Q: The target is an oxidoreductase from Eggerthellaceae, possibly a single domain of it, with this sequence: MDMTKAFLINYDDCFGCHACEVACQMLHDLPVGQYGIKVECVGPWEYGTKKWQYDFVPVYTAQCTQCPERTSAGLLPSCVQHCEAQCLRYGDVDDLAAELDGQQKLILQVPPKPCSGAIA

The starting binder is a 126-residue nanobody: QVQLVESGGGLVQAGGSLRLSCAVSGRTSSIAQMGWFRQAPGKEREFVAGIIWRSGRSYVADSAKGRFTISRDNAKNSVYLQMDSLKPEDTALYYCAASPYYYDLKYLRPSLMDYWGQGTQVTVSS

Where do they meet?

A: Mainly along a target strand carrying R89 and D92 and an adjoining helix bearing D95, L96, A98 and E99, with L76, V80 and Q86 nearby. The nanobody's CDR2 faces the acidic residues, while CDR3 lays Y101 and Y103 against target L76 and Y102 between strand and helix. Numbering is sequential along each chain, not by an antibody scheme. None of these nanobodies has been made or assayed, so every structure and outcome is a prediction.

Q: With the start as the working design, what do P100T and Y101L do? In CDR3, P100 makes a backbone hydrogen bond with target R89, while Y101 rests against L76 and V80 and hydrogen-bonds to Q86.

A: The mutant underperforms badly in silico and has no reliable placement on the target. Threonine may loosen a loop that proline holds rigid, and leucine lacks tyrosine's ring and hydroxyl. Either could be responsible.

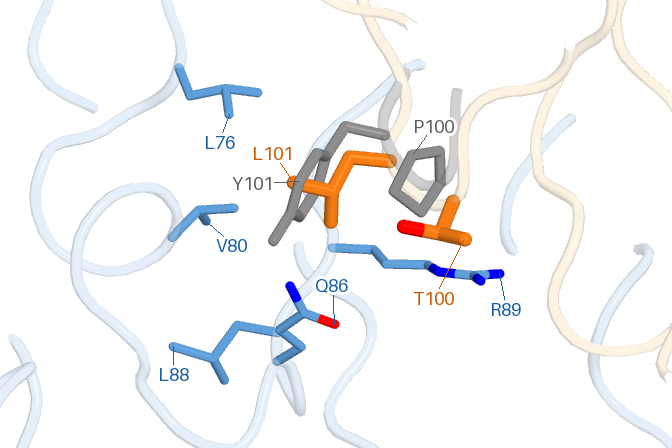
P100T and Y101L near target L76, V80, Q86 and R89, with old side chains gray, new ones orange and target residues blue. The close-ups each come from a single predicted structure, whose polar contacts are dashed; the text counts only contacts that most of the models share.

Q: What about I52R? This CDR2 isoleucine lies against target D95.

A: It is predicted to diminish binding sharply, and the binding mode becomes uncertain. Arginine beside aspartate sounds attractive, but the binder's R57 already pairs with D95. A long, charged newcomer may crowd a spot suited to a compact hydrophobic residue.

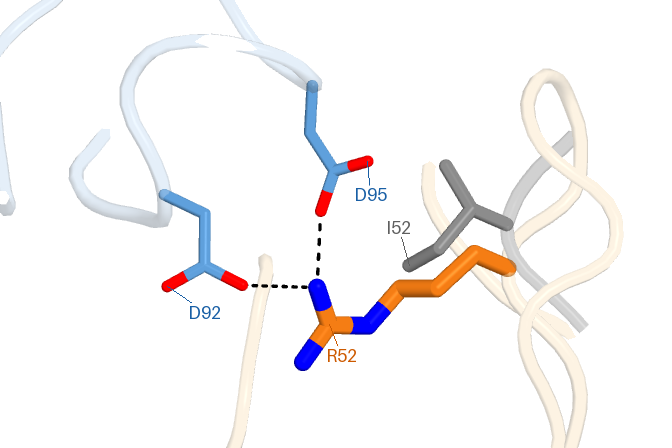
I52R beside target D92 and D95.

Q: Suppose R57K is combined with Y101L. R57, in CDR2, forms salt bridges with target D92 and D95, and Y101 touches L76, V80 and Q86.

A: That pair underperforms by a wide margin in silico, with no trustworthy complex to inspect. Lysine keeps the charge, while leucine gives up the aromatic ring. Y101L has now appeared in two poor mutants, which casts suspicion on it without isolating it.

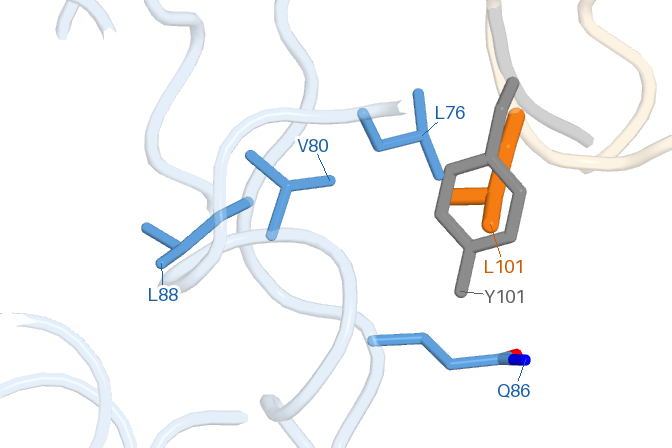
Y101L among target L76, V80, Q86 and L88.

Q: How does Y103I fare, replacing a CDR3 tyrosine that leans on target L76?

A: Predicted binding is greatly diminished. I103 still touches L76 and adds G74, and the binder's Y107 now meets target A73 and G74 and hydrogen-bonds to the backbone of S72. These added contacts don't explain the loss. Perhaps the broad ring covers L76 or supports CDR3 better than a branched side chain can.

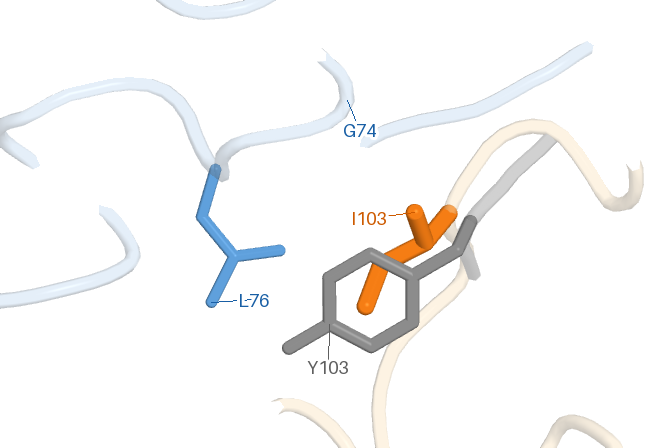
Y103I next to target G74 and L76.

Q: And P100E with Y101A, at the proline bonded to target R89 and the tyrosine covering L76 and V80?

A: In silico this mutant underperforms severely, and where it would sit is unclear. Alanine removes most of the side chain available to cover that hydrophobic patch. Glutamate might in principle pair with R89, but it also sacrifices proline's constraint on the backbone. The two effects can't be separated.

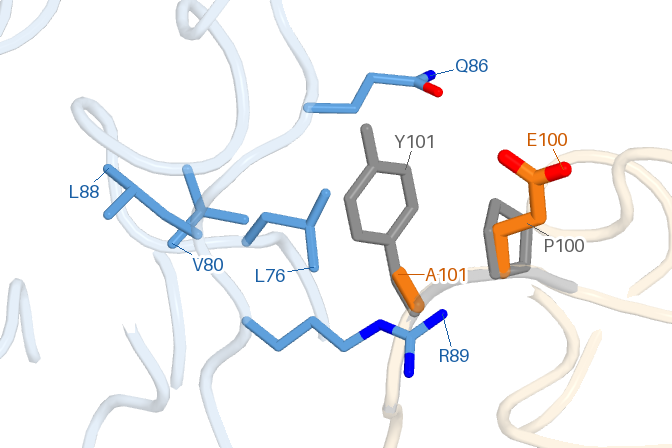
P100E and Y101A, overlaid on the earlier design's pose, near target L76, V80, Q86 and R89.

Q: What happens with I31V and D104N? I31, in CDR1, only grazes target R89, and D104, in CDR3, has no lasting contact with the target.

A: Together they are predicted to diminish binding. V31 still grazes R89 and N104 stays uninvolved, so the contacts offer no explanation. One mutation trims a methyl group and the other removes a charge, and either might affect the loops indirectly.

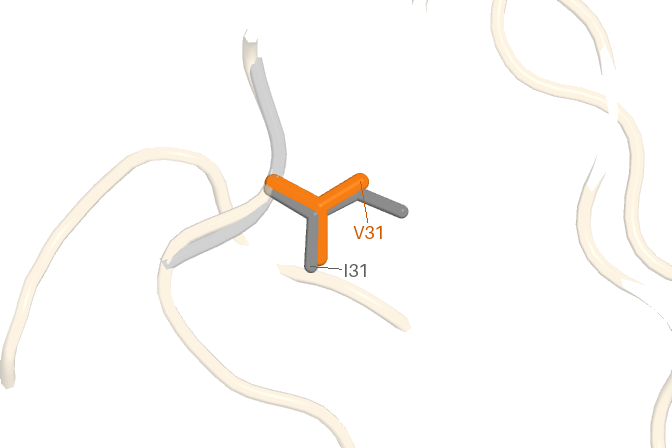
I31V, with no target residue close enough to draw.

Q: Consider Y101W with Y103H. Both original tyrosines touch target L76, and Y101 also reaches V80 and Q86.

A: The mutant heavily underperforms in silico and yields no dependable binding mode. Aromatic character alone is evidently not enough at both positions. Tryptophan may be too bulky, or histidine too small and polar to cover the leucine.

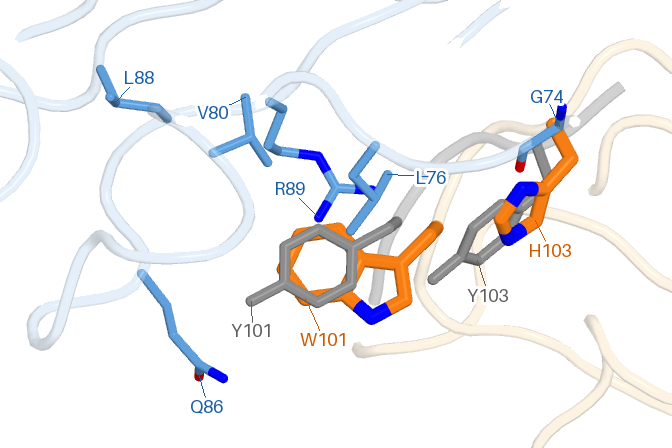
Y101W and Y103H around target G74, L76, V80 and Q86.

Q: What of I31S plus P100D? Both sit by target R89, the isoleucine brushing it and the proline bonding through the backbone.

A: They are predicted to diminish binding steeply, leaving the nanobody's position unresolved. Again, an acidic residue near R89 brings no evident reward. Losing proline may unsettle CDR3, though serine's loss of hydrophobic bulk could matter too.

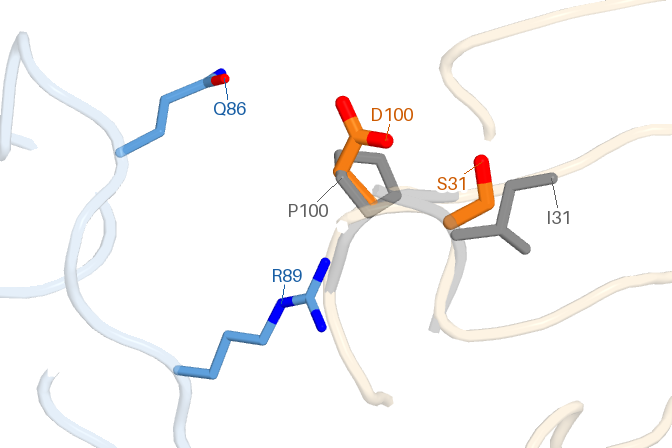
P100D and I31S, overlaid on the earlier design's pose, with target Q86 and R89.

Q: In CDR2, S55 hydrogen-bonds to target D95. What does S55L do?

A: It underperforms drastically in silico, without a credible docked structure. Leucine cannot make that bond, and it is also much larger. There may be little room between this loop and the target helix.

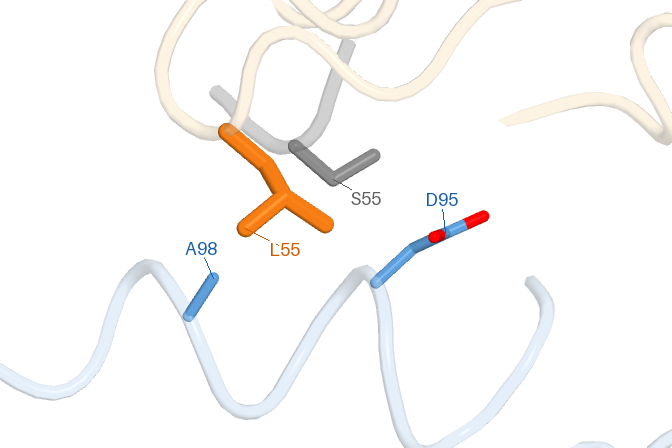
S55L facing target D95 and A98.

Q: What about I31V alone, at the residue that skims target R89?

A: Predicted binding is essentially unchanged, and valine keeps the same faint contact. This suggests D104N caused the earlier pair's decline, alone or in combination. The binder's D104 may help shape CDR3 without touching the target.

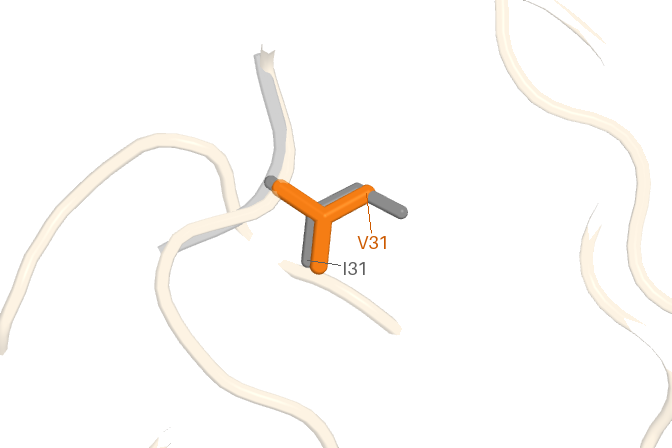
I31V on its own, with no target residue near enough to show.

Q: And S55D, replacing the serine that bonds to target D95?

A: A large drop in binding is predicted, and no convincing complex emerges. Aspartate is bigger than serine and would put a negative charge beside D95, so repulsion and crowding are both plausible.

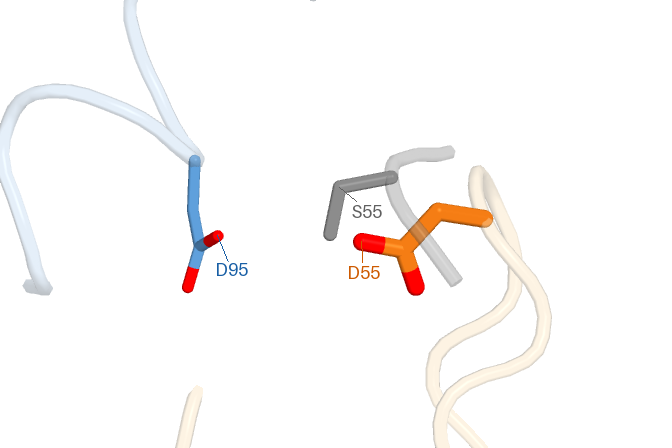
S55D beside target D95.

Q: How do R27K in CDR1 and S58T in CDR2 fare? Neither original residue consistently touches the target.

A: This mutant outperforms the start in silico and becomes the working design, carrying both mutations forward. K27 and T58 make no persistent target contact either, so the interface doesn't account for the gain. Threonine favors extended backbones and might steady the neighboring R57, but neither mutation can be credited individually.

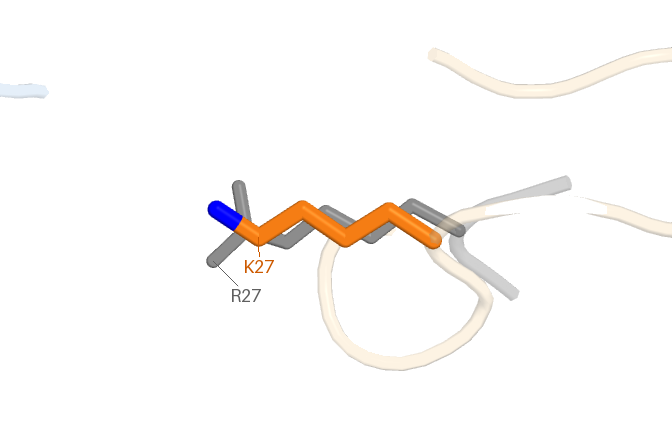
R27K, with no target residue within drawing range.

Q: On that background, what does S55A do? Here the serine both hydrogen-bonds to target D95 and presses against it.

A: It is predicted to boost binding, and it joins the working design. A55 only lightly touches D95 and A98, while the binder's S29 gains a backbone hydrogen bond with target R89. The serine's bond is thus dispensable here. Taken with leucine and aspartate, this suggests the position needs a small, uncharged side chain, which may let the loops settle more favorably.

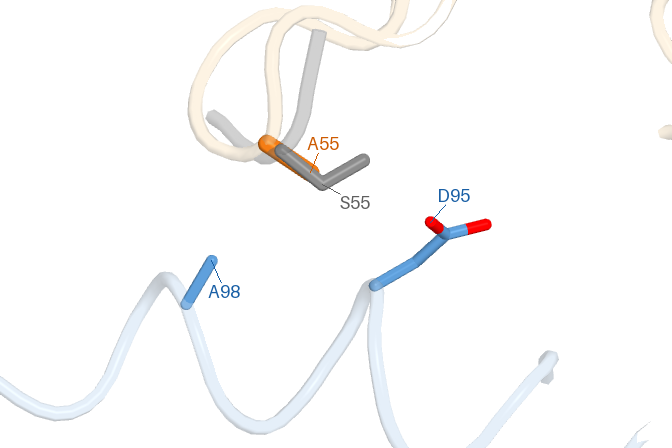
S55A facing target D95 and A98.

Q: What about I31F with R57K? I31 makes glancing contact with target R89, and R57 pairs with D92 and D95.

A: The mutant underperforms the working design in silico. F31 still only skims R89, while K57 keeps the salt bridges, adds target D94 and lies against D95, so the contacts don't explain the decline. Phenylalanine may fit CDR1 poorly, or lysine may pair less well than arginine's flat, multiply bonding tip. Since a complex is still predicted with K57, Y101L looks the likelier culprit in their earlier pairing.

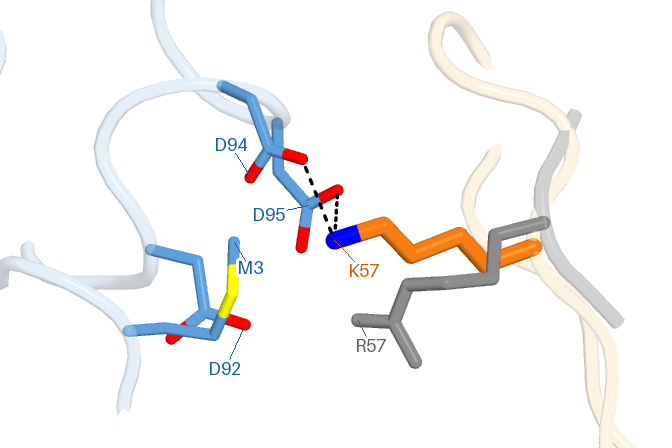
R57K among target M3, D92, D94 and D95.

Q: And R57L with Y101I? R57 bridges to target D92 and D95, and in the working design Y101 touches L76 and V80.

A: Binding is predicted to diminish greatly, with no reliable arrangement of the two chains. Leucine would leave the aspartates without this positive partner, and isoleucine probably covers the hydrophobic patch less well than tyrosine. Either might suffice.

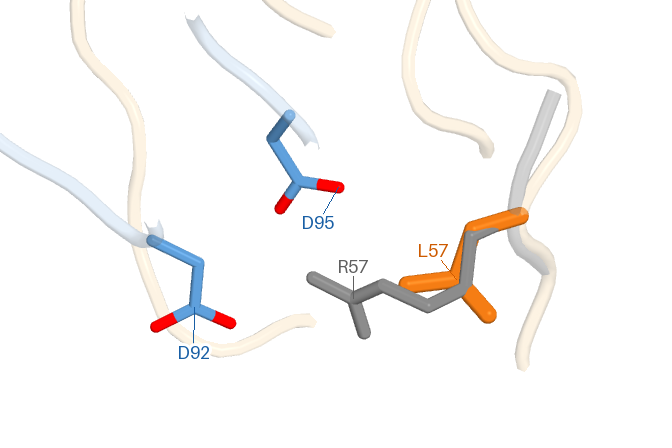
R57L, overlaid on the earlier design's pose, beside target D92 and D95.

Q: Which design comes out best overall?

A: The one carrying R27K, S55A and S58T, which far outperforms the start in silico and has a confidently predicted interface. Its sequence is: QVQLVESGGGLVQAGGSLRLSCAVSGKTSSIAQMGWFRQAPGKEREFVAGIIWRAGRTYVADSAKGRFTISRDNAKNSVYLQMDSLKPEDTALYYCAASPYYYDLKYLRPSLMDYWGQGTQVTVSS

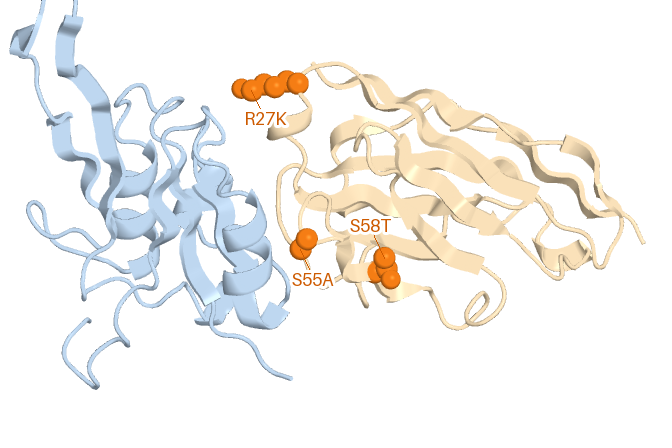
The whole final complex, with the target pale blue, the binder pale orange and side chains that differ from the start as orange spheres.

Q: So what does this target want from a binder?

A: The predictions favor a positive residue at binder position 57, with arginine the best supported, facing target D92 and D95. Beside it, they favor compact, hydrophobic I52 against D95 and a small, neutral residue at 55, preferably alanine. R54 lies along target A98 and E99, and binder S29, S30 and P100 hold target R89 through backbone hydrogen bonds.

In CDR3, they favor keeping the tyrosines: Y101 over L76 and V80, Y103 against L76, and Y102 across R89, D95, L96 and E99, with a hydrogen bond to E99. R54 and Y102 are never varied, so their importance rests on contacts alone. Every mutant altering P100 or Y101 fares far worse, though always with a second mutation present.

The predictions argue against arginine at 52, bulk or negative charge at 55, isoleucine at 103 and probably the loss of D104. Extra contacts don't guarantee a better design, and the favored changes are modest ones at or beyond the rim of the interface.